Researcher: The site on this cupin from Alphaproteobacteria mixes glycine-rich loops and strands, with isoleucines lying among arginines and histidines. How can an antibody cover the greasy parts while satisfying the charges and exposed backbone?

The target sequence is: MVIISEEDVKVDEPPPHGRIGMSTAWRISDAVPVRAFEFRKRALHPGSAIGIHPINHDEIYYVLSGEGVVHSDGEEQTLTAGMAAYLYTGAQVGIRQTGPEPLVLIIAYPPGG

The starting antibody Fv is: VH: QVQLQESGPGLVKPSETLSLTCTVSGFSDGLLYFHWVRQAPGKGLEWLGVITNQGYAEYNTPFTSRLTISVDTSKNQFSLKLSSVTAADTAVYYCAREDFEFNMHWGQGTLVTVSS VL: EIVLTQSPDFQSVTPKEKVTITCRASQSVGSDLHWYQQKPDQSPKLLIKHASTLMSGIPSRFSGSGSGTDFTLTINSLEAEDAATYYCQQSYNHPWTFGQGTKLEIK

In silico complex, binder last:
Amino acid sequence: MVIISEEDVKVDEPPPHGRIGMSTAWRISDAVPVRAFEFRKRALHPGSAIGIHPINHDEIYYVLSGEGVVHSDGEEQTLTAGMAAYLYTGAQVGIRQTGPEPLVLIIAYPPGG
Amino acid sequence: QVQLQESGPGLVKPSETLSLTCTVSGFSDGLLYFHWVRQAPGKGLEWLGVITNQGYAEYNTPFTSRLTISVDTSKNQFSLKLSSVTAADTAVYYCAREDFEFNMHWGQGTLVTVSS
Amino acid sequence: EIVLTQSPDFQSVTPKEKVTITCRASQSVGSDLHWYQQKPDQSPKLLIKHASTLMSGIPSRFSGSGSGTDFTLTINSLEAEDAATYYCQQSYNHPWTFGQGTKLEIK
Repeated sequence: MVIISEEDVKVDEPPPHGRIGMSTAWRISDAVPVRAFEFRKRALHPGSAIGIHPINHDEIYYVLSGEGVVHSDGEEQTLTAGMAAYLYTGAQVGIRQTGPEPLVLIIAYPPGG
Repeated sequence: QVQLQESGPGLVKPSETLSLTCTVSGFSDGLLYFHWVRQAPGKGLEWLGVITNQGYAEYNTPFTSRLTISVDTSKNQFSLKLSSVTAADTAVYYCAREDFEFNMHWGQGTLVTVSS
Repeated sequence: EIVLTQSPDFQSVTPKEKVTITCRASQSVGSDLHWYQQKPDQSPKLLIKHASTLMSGIPSRFSGSGSGTDFTLTINSLEAEDAATYYCQQSYNHPWTFGQGTKLEIK
């Protein structure tokens, strides 16, 4: 059993895929050297986003707090706390923060992809 | 159809400020990115910086002390000010609009010559 | 800063032939690599986004491939109007950077 505190893995960094602004990443599952799951938390600060990119695995964005708009292959949907998007391998995906508060996500996907 | 048009003086004296405005046919819903890119005569493309429609800006490192990009959503405009210009700043200046899905629209470009 | 190196710098090509232009990035850019065409006295025109997605209105003779550090633009049957300078551009990081350009001329 490996117990991980997100406080031990917190990193402030630019958001992924070339978007302006700042994010906070918690790469929680990285503490487990051989793992069947990736499990991550990311806060997209106001004006920030995860830029459009192809995914090579199925992926979940679950909203802990805030509001955003998820993209998948040109389709858009608004997500708020408690909602999730299931994203399919091969899609062009991204998500942008909206509203006044940070968009806080849990991101899960299989490793190695 | 989104259209962009650069405007401003074509001639600027050394040490003065180069000032350009880009007028966009409309700001759509959602997050938009507005870029300035320049091209010296016979040379390649150089990215100067970006601003969002919410006013968040980032600049290419060599320009951080001299460059300001601003946006006026009420006029559908964004602008560039480059201070302390030299002959090395002579270029065609392009404005460009990017939406979240990387759909790019470019202005036609405007030549700015820095000369005494 | 991510440096993009194109090859070749210049190519003189016979119509109807296949043209291949390469772009090598100094570090991985994933699929955040785009291709532009620029004709004399014109602004750049986006041909292909995200390595391989052909933009609307661009002829199907254009295609792109690659990921990571090695990318290719292909023109399967060159036409006279394809004489231009071609640039790769990465959006993986700010600052955005462009390749040095590849000039194509018609023989």

Modeller: We can compare each design with its parent, the best one so far. All structures here, and all verdicts on binding, come from computation rather than measurement. Numbering is sequential along each chain and follows no antibody convention.

Researcher: What happens with heavy-chain p.Phe100Gly/p.Glu101Asp/light-chain p.Asp32Asn?

Modeller: The combination is predicted to impair binding severely. In the parent's CDR-H3, Phe100 rests against target residues including Ile52, His71 and Arg96, and Glu101 hydrogen-bonds to His71. Light-chain Asp32 bonds to target His17. The variant has no reliable placement, and the effects of losing a ring, shortening an acid and removing a charge cannot be separated here.

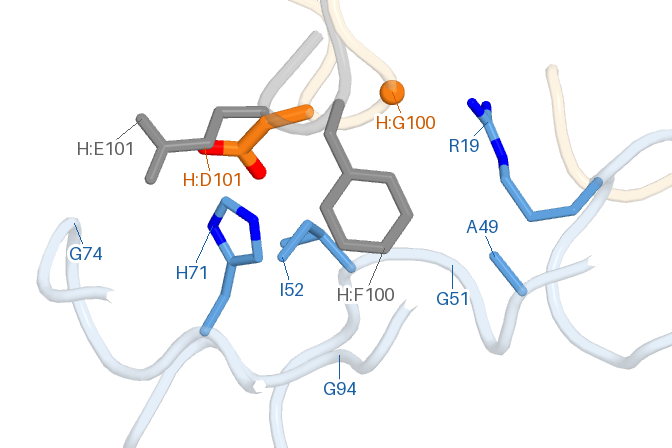
Heavy-chain p.Phe100Gly/p.Glu101Asp is overlaid on the parent's pose near target Ile52 and His71, with old side chains gray, new ones orange and target residues blue. These views use one predicted model apiece and draw its polar contacts as dashes; the text follows the consensus of the predictions, so the two can differ.

Researcher: And light-chain p.Tyr92Asn, in CDR-L3?

Modeller: It is predicted to improve binding, and this design becomes the parent. Both residues make the same backbone-to-backbone hydrogen bond with target Gly18, which needs no particular side chain. Elsewhere, heavy-chain Tyr56 loses touch with target Pro46. These contacts do not explain the gain.

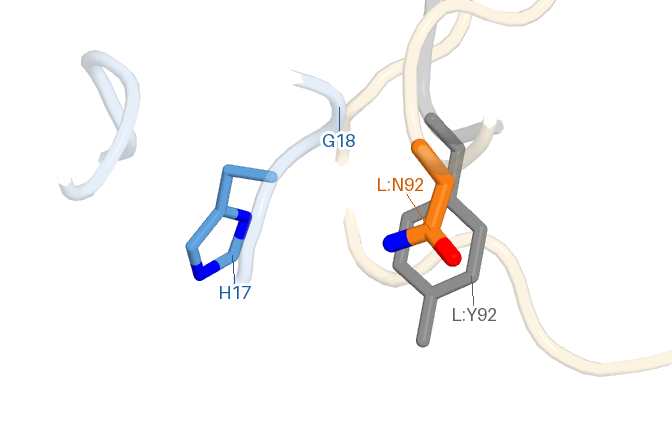
Light-chain p.Tyr92Asn is shown beside target His17 and Gly18.

Researcher: What does heavy-chain p.Phe100Asn do?

Modeller: This mutation is predicted to impair binding greatly. The parent's ring lies between the target's loop residues Arg19, Ala49 and Ile52 and its strand residues His71, Gly94 and Arg96. No dependable complex emerges with asparagine, which is probably too small and polar to fill that space.

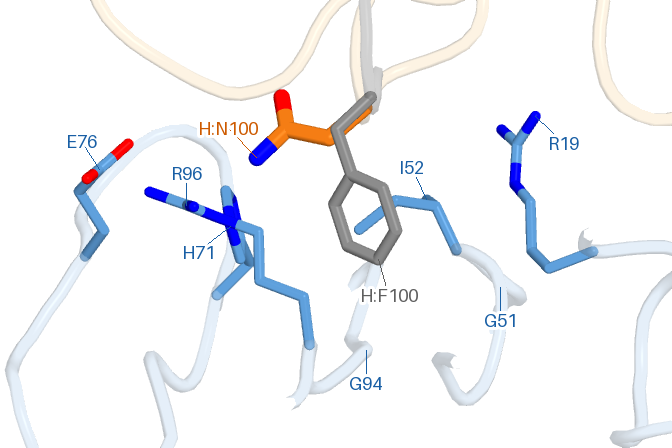
Heavy-chain p.Phe100Asn is laid onto the parent's pose among target Arg19, Ile52, His71 and Arg96.

Researcher: How about heavy-chain p.Tyr56Asp, in CDR-H2?

Modeller: Binding is predicted to be strongly impaired. Tyr56 lies against target Gly47, whereas the variant cannot be placed with confidence. Glycine leaves backbone open for a broad side chain to cover, and a short, charged aspartate may be poorly suited to that job.

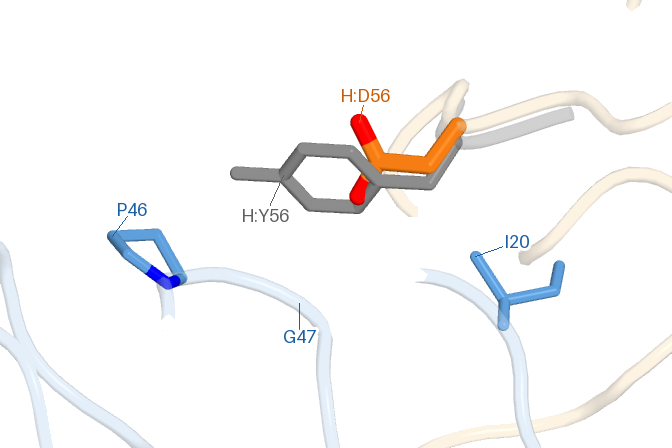
Heavy-chain p.Tyr56Asp is superimposed on the parent's pose by target Ile20, Pro46 and Gly47.

Researcher: What about light-chain p.Asp32Asn on its own?

Modeller: Alone, it is predicted to impair binding sharply. Asp32, in CDR-L1, touches target His17 and hydrogen-bonds to it. Asparagine is nearly the same size, yet leaves the binding geometry uncertain. That suggests the negative charge, or having both oxygens available as acceptors, matters beside this histidine.

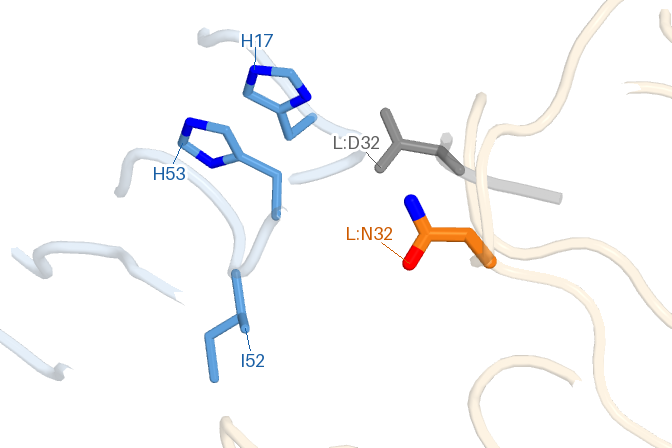
Light-chain p.Asp32Asn appears with target His17, Ile52 and His53.

Researcher: How does heavy-chain p.Phe100Gln fare?

Modeller: Glutamine is predicted to impair binding severely, and no trustworthy arrangement results. It is longer than asparagine, but a flexible amide apparently cannot replace the flat, nonpolar face that phenylalanine offers target Ile52, His71 and their neighbours.

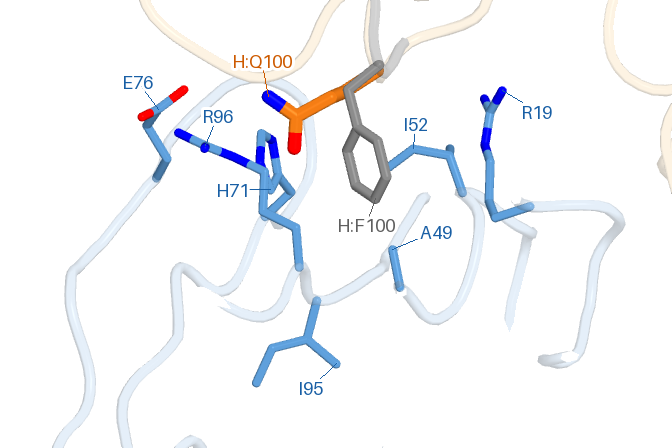
Heavy-chain p.Phe100Gln is overlaid on the parent's pose near target Ile52, His71 and Arg96.

Researcher: And heavy-chain p.Tyr56Leu/p.Phe100His/light-chain p.Ser91Leu?

Modeller: Together they are predicted to impair binding greatly. Heavy-chain Leu56 keeps the contact with target Gly47 and adds Ile20. Light-chain Leu91 makes a backbone hydrogen bond to target Gly18, which serine only grazes. Heavy-chain His100 trades phenylalanine's packing for a hydrogen bond to target Glu76 and a backbone bond to Arg19. Heavy-chain Glu58 also loses its bond to target Gly21. Lost packing at position 100 plausibly outweighs the additions, though this design does not isolate it.

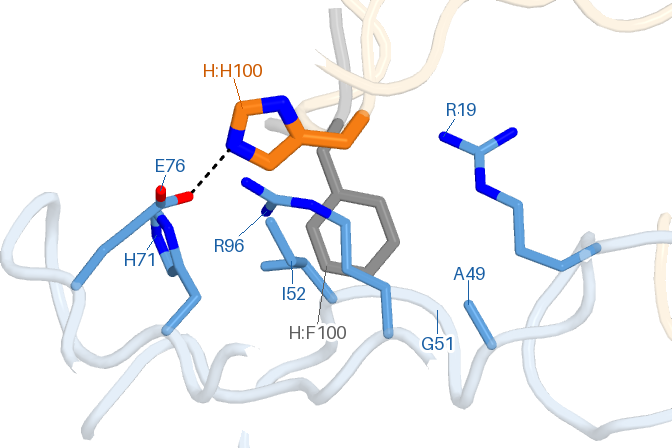
Heavy-chain p.Phe100His is shown among target Arg19, Ile52, His71 and Glu76.

Researcher: What follows from heavy-chain p.Thr52Leu?

Modeller: Binding is predicted to be heavily impaired. Thr52, in CDR-H2, sits against target Ile20. Leucine might seem a natural partner for isoleucine, but it gives no convincing bound structure. Perhaps the space admits only a compact side chain.

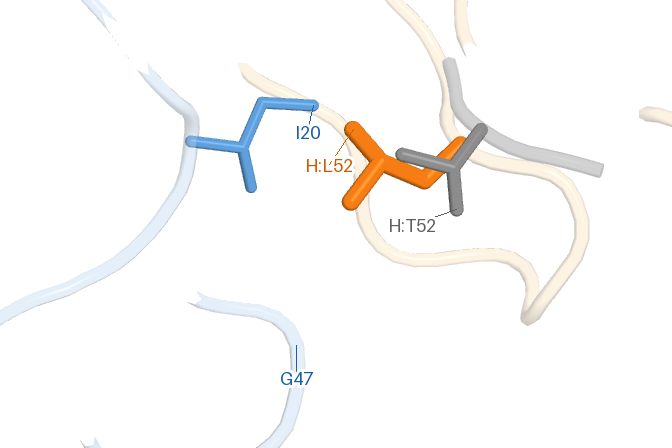
Heavy-chain p.Thr52Leu is laid onto the parent's pose beside target Ile20 and Gly47.

Researcher: What about light-chain p.Ser91Asn/p.Asn92Tyr/p.His94Trp?

Modeller: This set is predicted to impair binding by a wide margin. In the parent's CDR-L3, Ser91 skims the target, Asn92 and His94 hydrogen-bond to the backbone of target Gly18, and His94 also meets Ile20. The variant's placement is unresolved. Bulky tryptophan may disrupt this close fit, but the other mutations, including the return to the less favored Tyr92, could contribute.

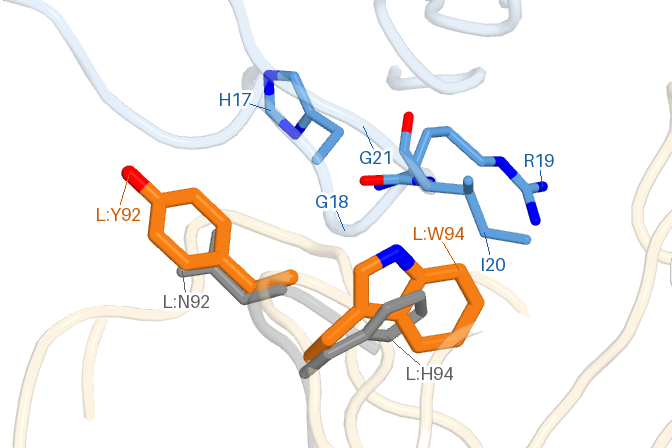
Light-chain p.Asn92Tyr/p.His94Trp is superimposed on the parent's pose along target His17 to Gly21.

Researcher: And light-chain p.Asn93Lys?

Modeller: Lysine is predicted to improve binding, so it joins Asn92 in the new parent. Both the old and the new CDR-L3 residue merely brush target Gly18, leaving the benefit without an evident contact behind it.

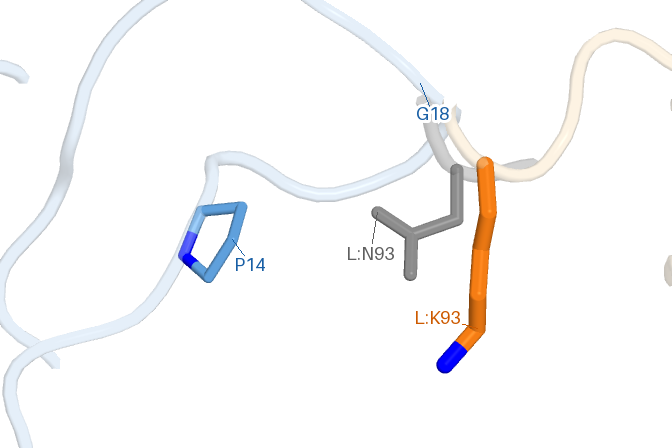
Light-chain p.Asn93Lys appears near target Pro14 and Gly18.

Researcher: How does heavy-chain p.Tyr56Met/p.Glu98Asp/light-chain p.Gly30Asp compare?

Modeller: It is predicted to improve binding, and all three mutations carry forward. Heavy-chain Met56 covers target Ile20 and Gly47, as tyrosine does in the parent. Asp98, in CDR-H3, keeps the salt bridge to target Arg19 with a shorter side chain. Light-chain Asp30 reaches target His17, where glycine has no steady contact. Heavy-chain Phe100 also gains a backbone hydrogen bond to target Arg19, and light-chain Thr53 a bond to target Gln92, while heavy-chain Val50 leaves target Ile20. The interface may be settling more snugly, but no single mutation can take the credit.

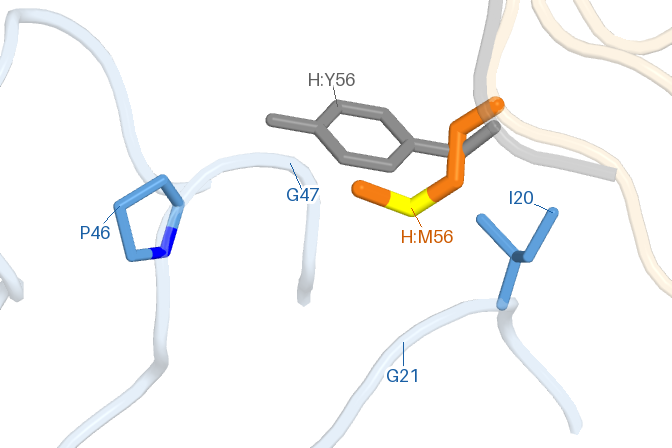
Heavy-chain p.Tyr56Met is shown with target Ile20, Gly21, Pro46 and Gly47.

Researcher: What does light-chain p.Lys93Arg do?

Modeller: It is predicted to leave binding essentially unchanged, and the parent keeps lysine. Both side chains are long and positive, and both scarcely reach target Gly18, which fits their being interchangeable here.

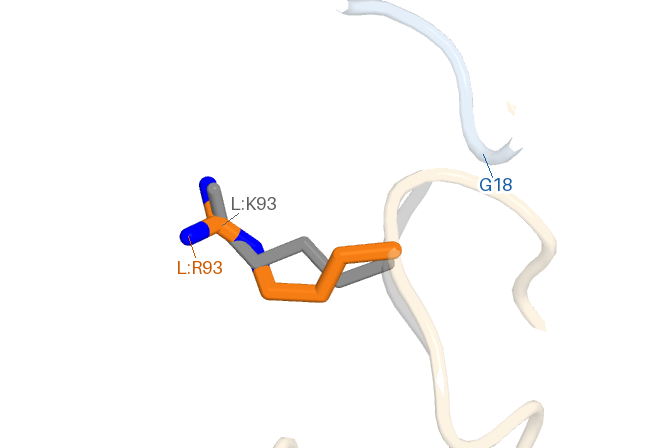
Light-chain p.Lys93Arg is drawn beside target Gly18.

Researcher: And heavy-chain p.Phe100Leu?

Modeller: Leucine is predicted to impair binding drastically. It retains the backbone bond to target Arg19 and contact with Arg19 and Ile52, but no longer packs against Ala49, Gly51, His71, Gly94 or Arg96. Hydrophobicity alone therefore seems insufficient: spanning from the loops to the strands probably takes the ring's reach and flat shape.

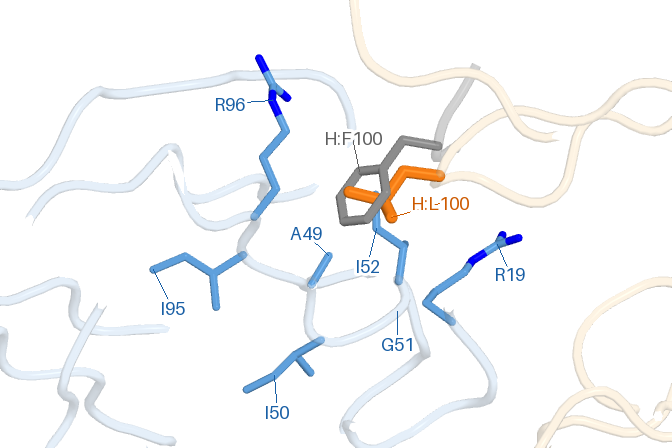
Heavy-chain p.Phe100Leu appears among target Arg19, Ala49, Ile52 and Arg96.

Researcher: What happens with light-chain p.Asp32His?

Modeller: Binding is predicted to be impaired. Histidine still bonds to target His17 and adds contact with His53. However, light-chain Asp30 loses His17, and the hydrogen bonds from light-chain His50 to target Ile52 and from heavy-chain Glu101 to target His71 disappear. The larger ring may displace its neighbours, and like asparagine it lacks the negative charge.

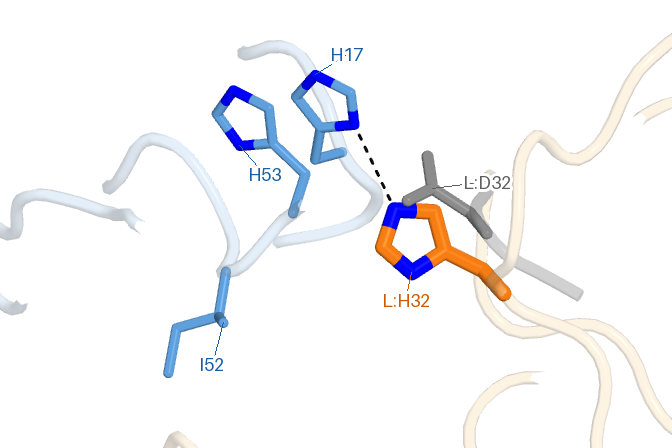
Light-chain p.Asp32His is shown by target His17, Ile52 and His53.

Researcher: How about heavy-chain p.Met56Val?

Modeller: That is predicted to impair binding. Methionine touches both target Ile20 and Gly47, on separate loops, while valine keeps only Ile20. The branched side chain is presumably too short to bridge them.

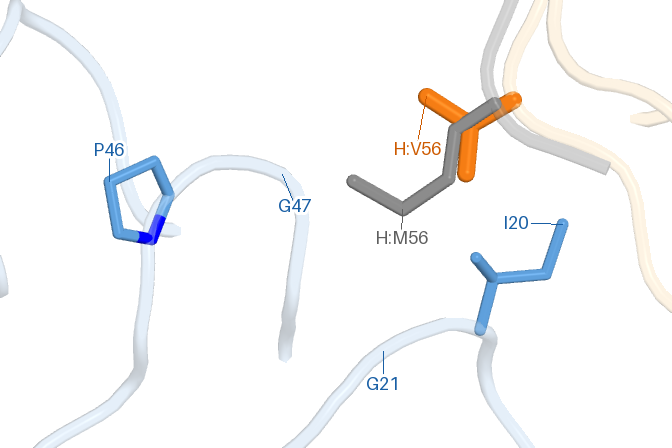
Heavy-chain p.Met56Val is drawn with target Ile20, Pro46 and Gly47.

Researcher: And light-chain p.His50Asp, in CDR-L2?

Modeller: Aspartate here is predicted to impair binding. His50 lies against target Ile52 and Pro54 and hydrogen-bonds to Gln92 and the Ile52 backbone. Aspartate makes only glancing contact, and light-chain Thr53 loses its bond to target Gln92 too. The ring probably supplies both reach and a hydrogen-bond donor that the carboxylate lacks.

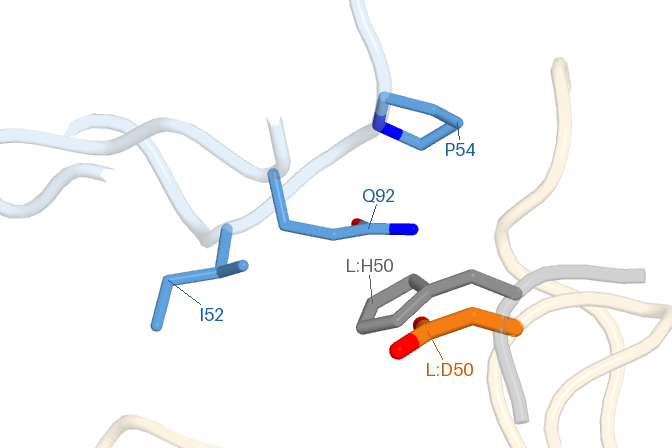
Light-chain p.His50Asp appears beside target Ile52, Pro54 and Gln92.

Researcher: What does heavy-chain p.Tyr33Asp do, in CDR-H1?

Modeller: It is predicted to impair binding. Tyrosine's packing against target Arg19 gives way to a salt bridge, but heavy-chain Phe100 loses its backbone bond to that arginine and heavy-chain Met56 loses target Gly47. Since Arg19 already pairs with heavy-chain Asp98 in the parent, another acid may add less than the ring provides.

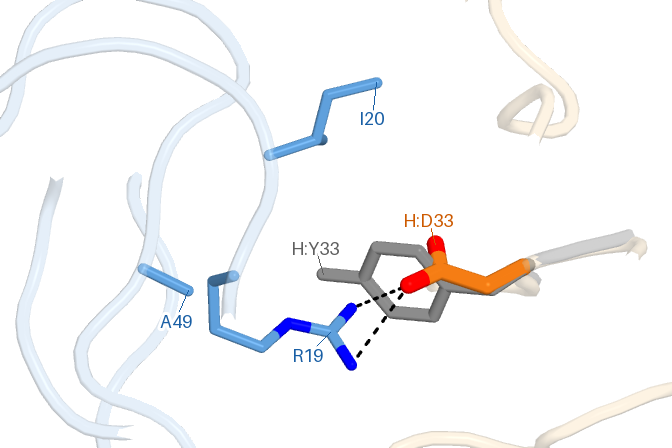
Heavy-chain p.Tyr33Asp is shown with target Arg19, Ile20 and Ala49.

Researcher: Which design comes out best overall?

Modeller: The one carrying heavy-chain p.Tyr56Met/p.Glu98Asp and light-chain p.Gly30Asp/p.Tyr92Asn/p.Asn93Lys. Together these are predicted to improve binding greatly over the start, and the interface is modelled with confidence.

Its sequence is: VH: QVQLQESGPGLVKPSETLSLTCTVSGFSDGLLYFHWVRQAPGKGLEWLGVITNQGMAEYNTPFTSRLTISVDTSKNQFSLKLSSVTAADTAVYYCARDDFEFNMHWGQGTLVTVSS VL: EIVLTQSPDFQSVTPKEKVTITCRASQSVDSDLHWYQQKPDQSPKLLIKHASTLMSGIPSRFSGSGSGTDFTLTINSLEAEDAATYYCQQSNKHPWTFGQGTKLEIK

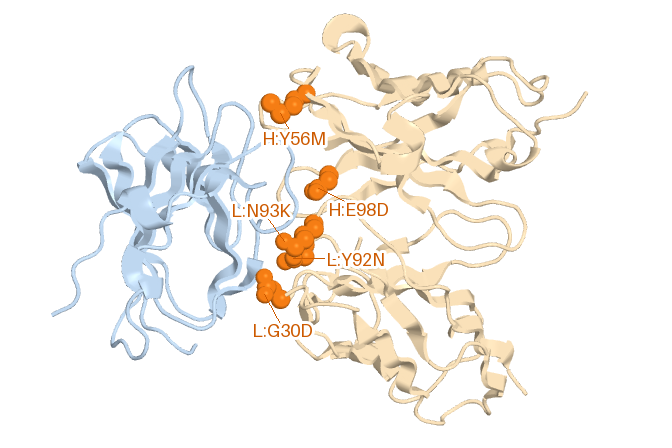
The whole final complex shows the target in pale blue and the antibody in pale orange, with side chains that differ from the start as orange spheres.

Researcher: So what does this target want from a binder?

Modeller: On the heavy chain, the predictions favor phenylalanine at 100, spanning the target's loops and strands. They favor a long, uncharged residue such as methionine at 56 to bridge target Ile20 and Gly47, compact threonine at 52, and Tyr33 with an acid at 98 around target Arg19.

On the light chain, they favor Asp32 beside target His17 and His50 against target Ile52, with CDR-L3 hydrogen-bonding to the backbone of target Gly18. Asparagine at 92 and lysine or arginine at 93 are preferred for reasons the contacts leave open.

The predictions argue against smaller or polar replacements for heavy-chain Phe100, extra bulk at heavy-chain 52, short side chains at heavy-chain 56, and removing the acid at light-chain 32. They also discourage trading the rings of heavy-chain Tyr33 or light-chain His50 for aspartate, even where a new salt bridge results.